User: A tryptophan stands out among the charged side chains on the helices of this target, a DUF2630 family protein from Actinomycetota. I have a 67-residue minibinder to pair with it.

Target sequence: MTVTQIHEEIEQTSERRTKLWNSLSHGYDPRVAAELKRLSDRLDQLWDEERTLKAALRFGDRDQIVARARVEERLERAA

Starting design: SRAKEAGKKLAEEVDSEEELEEIEDSIYKLAYKLYRAGIISEEEEDEIDEMLNYLIYYFYKFPKLRQ

The two are predicted to dock like this:
């Protein structure tokens, strides 16, 4: 999943959780409570996935930056 | 840019590759937590990431005392 796709799913899942949470004000329903727990667990998973994906993207970009900087430093010393 | 100048200045204060990696990791993790908490925007988080890119670039382009 891309970062954009994860953000969209988080937004949709958060909105659904809010709607279900509000429905409990009309009376407790154990089926709604179970779904709220499932949605909360899903949001935790999505947030962990986003953190992991951003770290992986940064690590790849880092290698390119280092390689470019080392080439440019070598060229400046040769001059 | 503000990110470029901040990254360049920060690179001057970092003394080793080990310290660089510690600073990168700490700032990255803190920025992510601030974003998740709603304290900074996604745009502000991206600017911090840009600063870290300049930090890495200037650290390796202008090596200190490696002689």
């Amino acid at each position: 999943m891309t970062v954009t796709q994860i953000h969209e799913e988080i937004e949709q899942t958060s909105e659904r959780r809010t709607k279900l949470w509000n429905s409990l004000s009309h009376g407790y329903d154990p089926r709604v409570a179970a779904e709220l727990k499932r949605l909360s667990d899903r949001l935790d998973q999505l947030w962990d996935e986003e953190r992991t994906l951003k770290a992986a993207l940064r690590f790849g970009d880092r290698d390119q930056i280092v390689a470019r900087a080392r080439v440019e430093e070598r060229l400046e010393r040769a001059a | 840019s503000r990110a470029k100048e901040a990254g360049k200045k920060l690179a001057e204060e970092v003394d080793s590759e080990e310290e660089l990696e510690e600073i990168e990791d700490s700032i990255y993790k803190l920025a992510y937590k601030l974003y998740r908490a709603g304290i900074i925007s996604e745009e502000e988080e991206d600017e911090i990431d840009e600063m870290l890119n300049y930090l890495i670039y200037y650290f390796y382009k202008f090596p200190k005392l490696r002689q």

How are changes to the binder assessed?

Model: All structures here are computed, as is every verdict on whether a swap strengthens binding, weakens it or leaves it alone; nothing is measured. Each candidate is compared with the current lead, initially the starting design.

User: What happens with Arg36Phe, in the binder's second helix?

Model: Arg36 has no contacts I can assign, because the starting design has no reliably predicted position on the target. The swap is disfavored by the calculation. Trading a positive charge for an aromatic ring leaves the placement just as uncertain, so no particular interaction can be blamed.

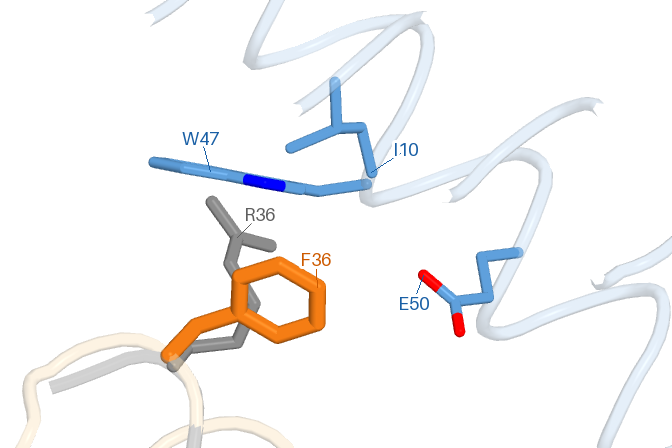
Arg36Phe, with the old side chain in gray, the new one in orange and the target's Ile10, Trp47 and Glu50 in blue. Throughout, dashed lines are the polar contacts of just the one model drawn; the discussion ignores those that don't recur across predictions.

User: And Ile56Phe, in the third helix?

Model: Ile56 likewise has no dependable partners in the starting model. The calculation disfavors this candidate, and its binding mode stays unresolved. Phenylalanine is still hydrophobic but bulkier, so size may be the difficulty.

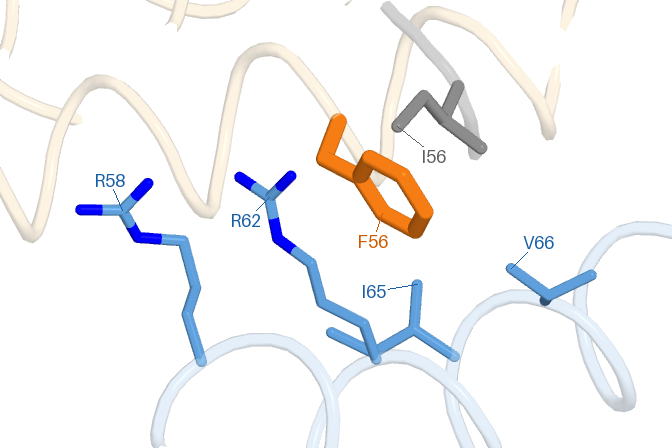
Ile56Phe with the target's Arg58, Arg62, Ile65 and Val66.

User: What about Glu24Val, back in the second helix?

Model: What Glu24 touches is unknown at this stage. Valine is disfavored, and the complex remains poorly defined. The swap removes a negative charge and adds a branched side chain less suited to helices, and either could matter.

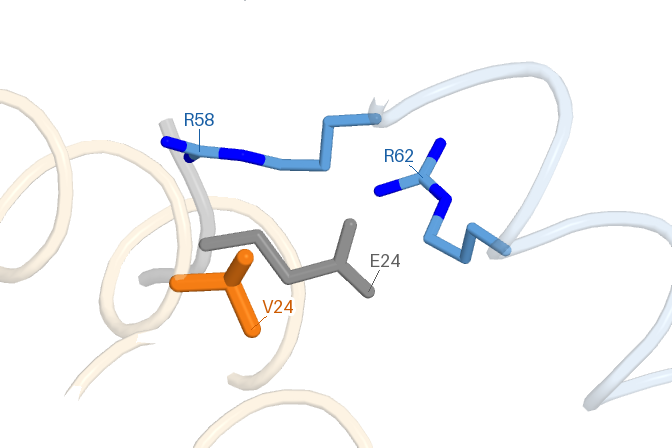
Glu24Val with the target's Arg58 and Arg62.

User: Suppose the swap is Glu24Gln.

Model: The same glutamate, its partners still undetermined, becomes a neutral amide. This is also disfavored by the calculation, with no trustworthy placement. Since glutamine keeps nearly the same shape, the lost charge is a plausible cause.

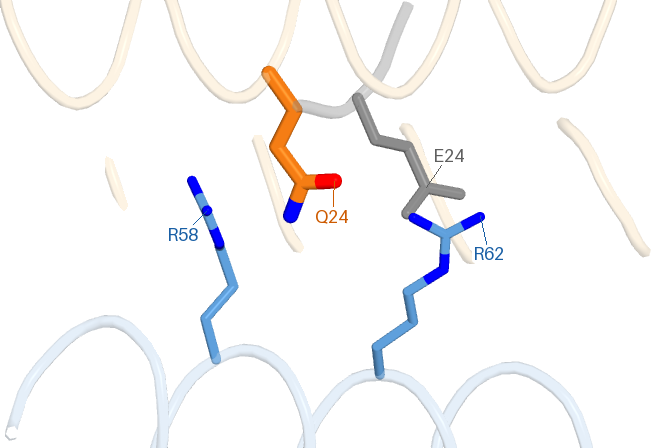
Glu24Gln with the target's Arg58 and Arg62.

User: How does Pro63Asn fare?

Model: Pro63 lies in a loop after the binder's third helix and has no established contacts. The calculation disfavors asparagine there. Losing proline's rigid ring might loosen the loop, but the model is too uncertain to show a cause.

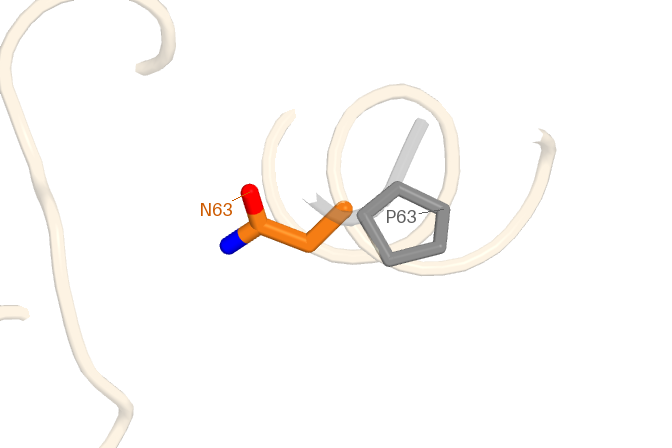
Pro63Asn, with the old binder overlaid on the new pose and no target residue near enough to draw.

User: What does Glu17Asp do?

Model: It shortens an acidic side chain in the second helix, another whose partners cannot yet be identified. The calculation is essentially indifferent. The charge is preserved, the docking stays doubtful, and the starting design remains the current lead.

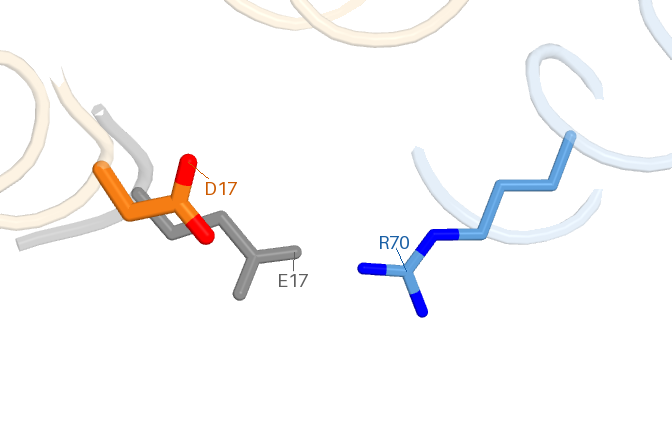
Glu17Asp with the target's Arg70.

User: And a ring at position 24, with Glu24Tyr?

Model: Glu24 still has no assignable contacts. Tyrosine is disfavored and yields no credible binding mode. Valine, glutamine and tyrosine differ widely in shape but all lack the negative charge, which suggests that the charge is what counts.

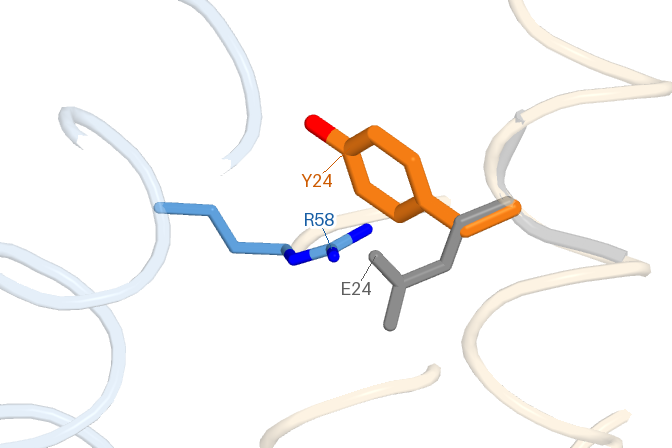
Glu24Tyr with the target's Arg58, the old binder overlaid on the new pose.

User: What about Tyr32Phe?

Model: This removes the hydroxyl from a second-helix ring whose surroundings on the target are undefined. The swap is strongly favored by the calculation and becomes the current lead. The binder now takes a well-defined position, with Phe32 against the target's Trp47, Glu50 and Arg51. A plain ring probably suits the surface formed by the tryptophan and the carbon stretches of its charged neighbors, where a hydroxyl could be costly to bury.

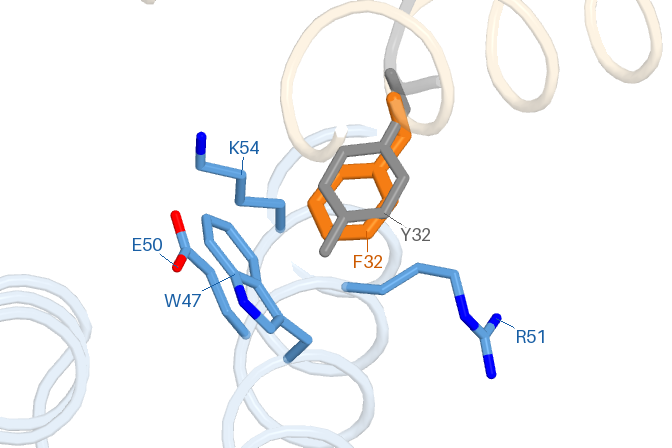
Tyr32Phe with the target's Trp47, Glu50, Arg51 and Lys54.

User: With Phe32 in place, how does Arg36Leu do?

Model: In the current lead, the binder's Arg36 forms a salt bridge with the target's Asp44 and lies against Trp47. The calculation strongly disfavors leucine, and the binder's position becomes uncertain again. Leucine can supply a hydrophobic surface but cannot pair with aspartate, which likely explains the loss.

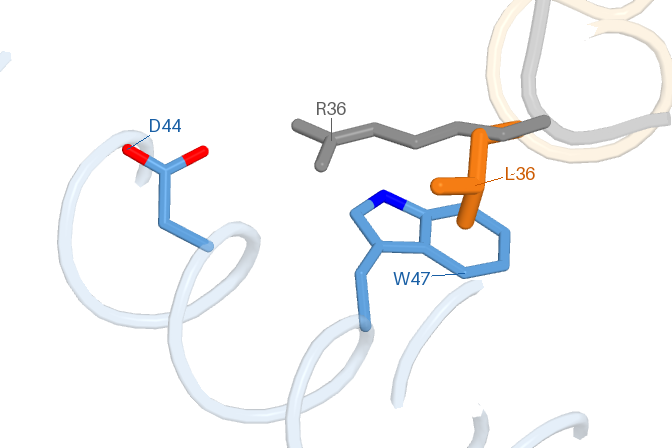
Arg36Leu with the target's Asp44 and Trp47.

User: What if Ile56Gln is made instead?

Model: The binder's Ile56 rests against the target's Arg62 and Ile65. Glutamine is disfavored by a wide margin, and no dependable placement survives. A polar amide is probably a poor match for a patch made of isoleucine and the carbon stem of arginine.

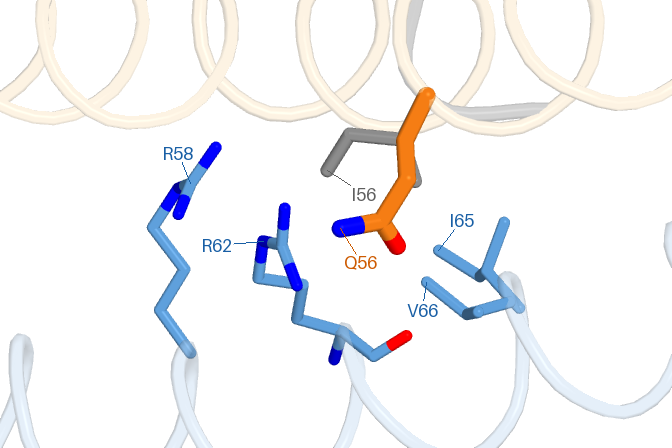
Ile56Gln overlaid on the earlier design's pose, with the target's Arg58, Arg62, Ile65 and Val66.

User: How about Tyr28Phe, one helical turn from Phe32?

Model: Tyr28 sits against the target's Lys54, Ala55 and Arg58, and it hydrogen bonds to the backbone of Ala55. The calculation favors the swap, so it joins Phe32 in the current lead. Phe28 keeps the same packing partners without the hydrogen bond, while the binder's Phe32 now reaches the target's Lys54 as well. Dropping the hydroxyl may let both rings settle more snugly. A modelled hydrogen bond is not always worth keeping.

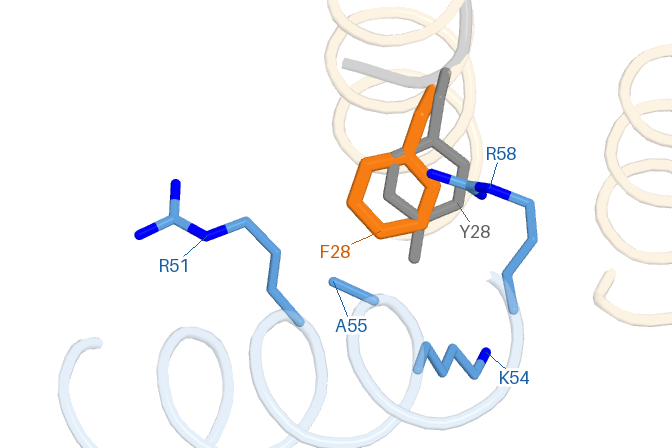
Tyr28Phe with the target's Arg51, Lys54, Ala55 and Arg58.

User: What happens with Tyr60Leu, in the third helix?

Model: The binder's Tyr60 covers Val66 and Arg70 of the target. This candidate is heavily disfavored by the calculation and loses its defined binding mode. Leucine probably lacks the reach and flat face to span both residues, though this swap cannot separate the role of the ring from that of the hydroxyl.

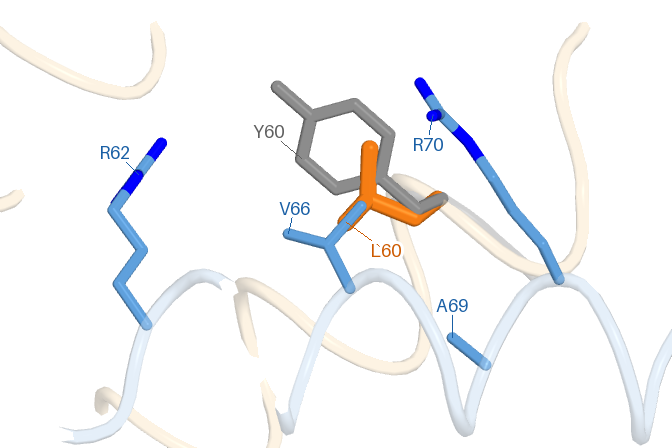
Tyr60Leu overlaid on the earlier design's pose, with the target's Arg62, Val66, Ala69 and Arg70.

User: And Arg36Tyr?

Model: Arg36 still pairs with the target's Asp44 and leans on Trp47. The calculation strongly disfavors tyrosine. Tyr36 does keep the contact with Trp47 and hydrogen bonds to Asp44, but a neutral hydroxyl is apparently no substitute for a salt bridge. A need for positive charge would also fit the results for phenylalanine and leucine here.

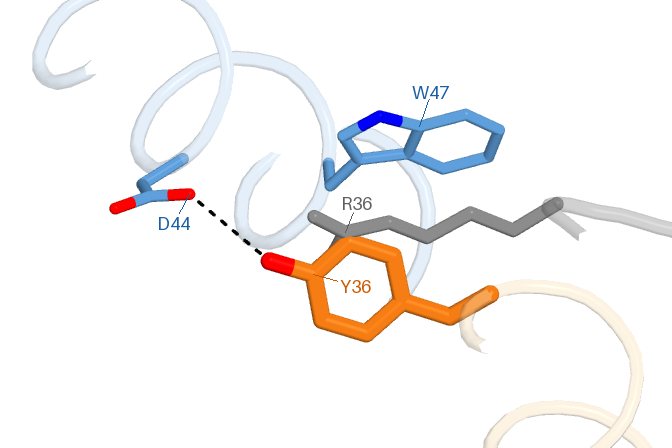
Arg36Tyr with the target's Asp44 and Trp47.

User: What does Lys61Arg do?

Model: Lys61, in the binder's third helix, makes a salt bridge with the target's Glu76. Arginine is favored by the calculation and is carried into the current lead. It bridges to both Glu72 and Glu76, and it nestles against those residues, Ala69 and Glu73. Its broad guanidinium group can likely engage more of this acidic cluster than lysine's amine can.

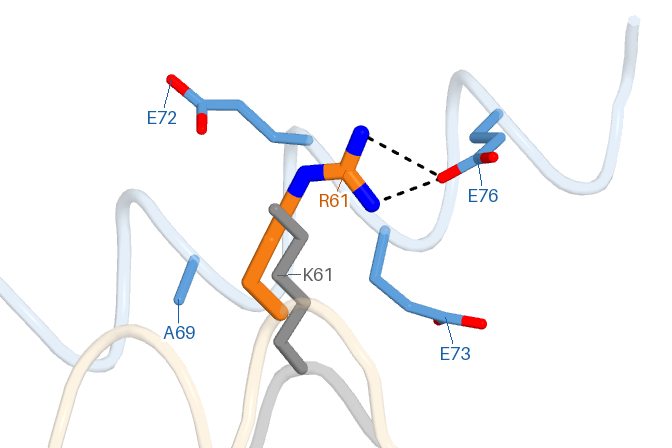
Lys61Arg with the target's Ala69, Glu72, Glu73 and Glu76.

User: How does Ile56Val compare?

Model: Ile56 still touches the target's Arg62 and Ile65. The calculation favors valine, making this the current lead. Val56 keeps those partners, and the binder's Glu24 gains a packing contact with the target's Arg62. A slightly smaller hydrophobic side chain may let the helices approach more closely, consistent with the poorer showing of bulky phenylalanine and polar glutamine.

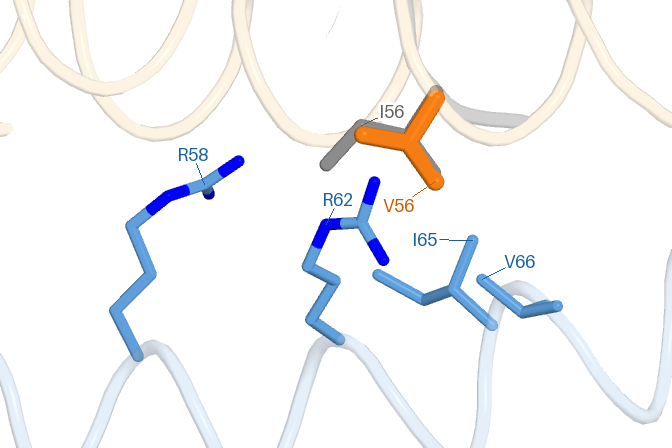
Ile56Val with the target's Arg58, Arg62, Ile65 and Val66.

User: What about Arg61Asn?

Model: The binder's Arg61 lies along the target's Ala69 and Glu73 and forms salt bridges with Glu72 and Glu76. Asparagine is sharply disfavored, and the docking is no longer reliable. Short and neutral, it can presumably neither reach across the glutamates nor complement their charge.

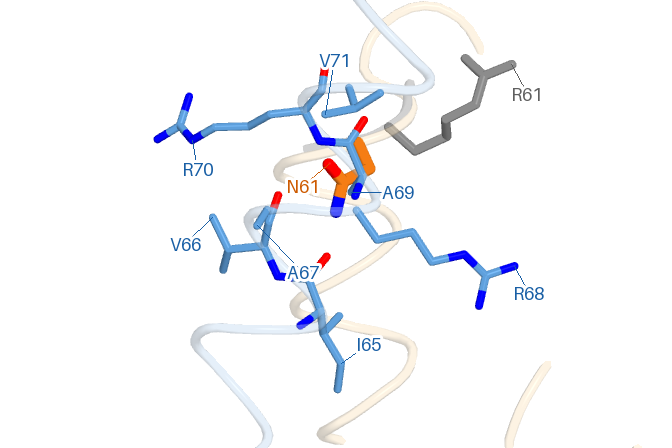
Arg61Asn overlaid on the earlier design's pose, with the target's stretch from Ile65 to Val71.

User: And Arg61Pro?

Model: This replaces the same arginine, with its salt bridges and packing along the target's acidic cluster. The calculation strongly disfavors it, and again no clear binding mode emerges. Proline may distort the helix, but asparagine's result suggests that losing the long, positive side chain is explanation enough.

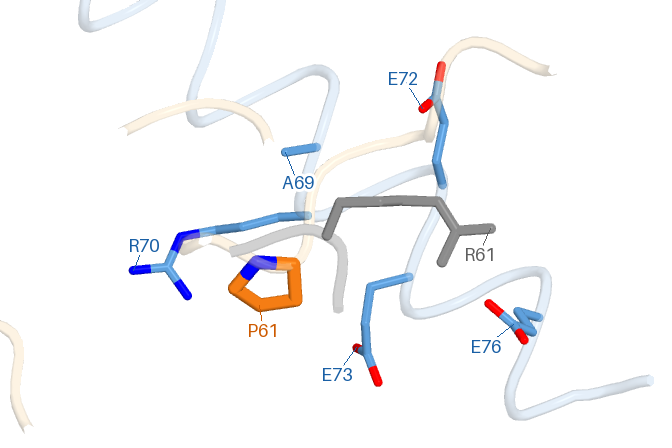
Arg61Pro overlaid on the earlier design's pose, with the target's Ala69, Arg70, Glu72, Glu73 and Glu76.

User: Which design comes out best overall?

Model: The one carrying Tyr32Phe, Tyr28Phe, Lys61Arg and Ile56Val. It is strongly favored over the starting design, and its interface is predicted with confidence.

Final design: SRAKEAGKKLAEEVDSEEELEEIEDSIFKLAFKLYRAGIISEEEEDEIDEMLNYLVYYFYRFPKLRQ

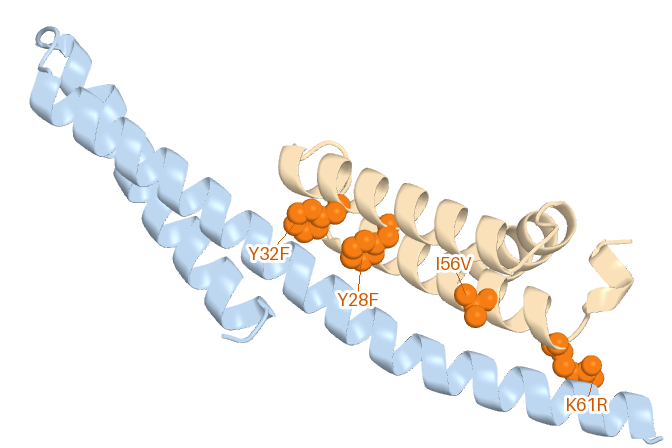
The final complex, with the target in pale blue, the binder in pale orange and the side chains that differ from the start as orange spheres.

User: So what does this target want from a binder?

Model: The predictions favor two helices that lay hydrophobic side chains along the target's helical surface and complement the charges around them. On the binder's second helix, that means phenylalanine over tyrosine at positions 32 and 28, covering the target from Trp47 to Arg58. On the third, it means a compact valine at 56 against the target's Arg62 and Ile65, and tyrosine over leucine at 60 against Val66 and Arg70.

Arginine is preferred at each acidic end of the site, with binder position 36 facing the target's Asp44 and position 61 facing Glu72 and Glu76. The basic middle suits acidic side chains. In the final model, the binder's Glu24 pairs with the target's Arg58 and Arg62, Glu17 with Arg70, Glu45 with Lys54, and Asp49 with Arg58. The binder's Tyr35, Leu52, Asn53, Tyr57 and Pro63 add hydrogen bonds or packing. Of these supporting positions, only 17, 24 and 63 are varied, all before a clear binding mode appears, so their lessons are tentative.

The predictions argue against neutral residues at binder positions 36 and 61, bulk or polarity at 56, hydroxyls on the rings at 28 and 32, and giving up the ring at 60. Less firmly, they favor keeping the negative charge at 24 and the proline at 63.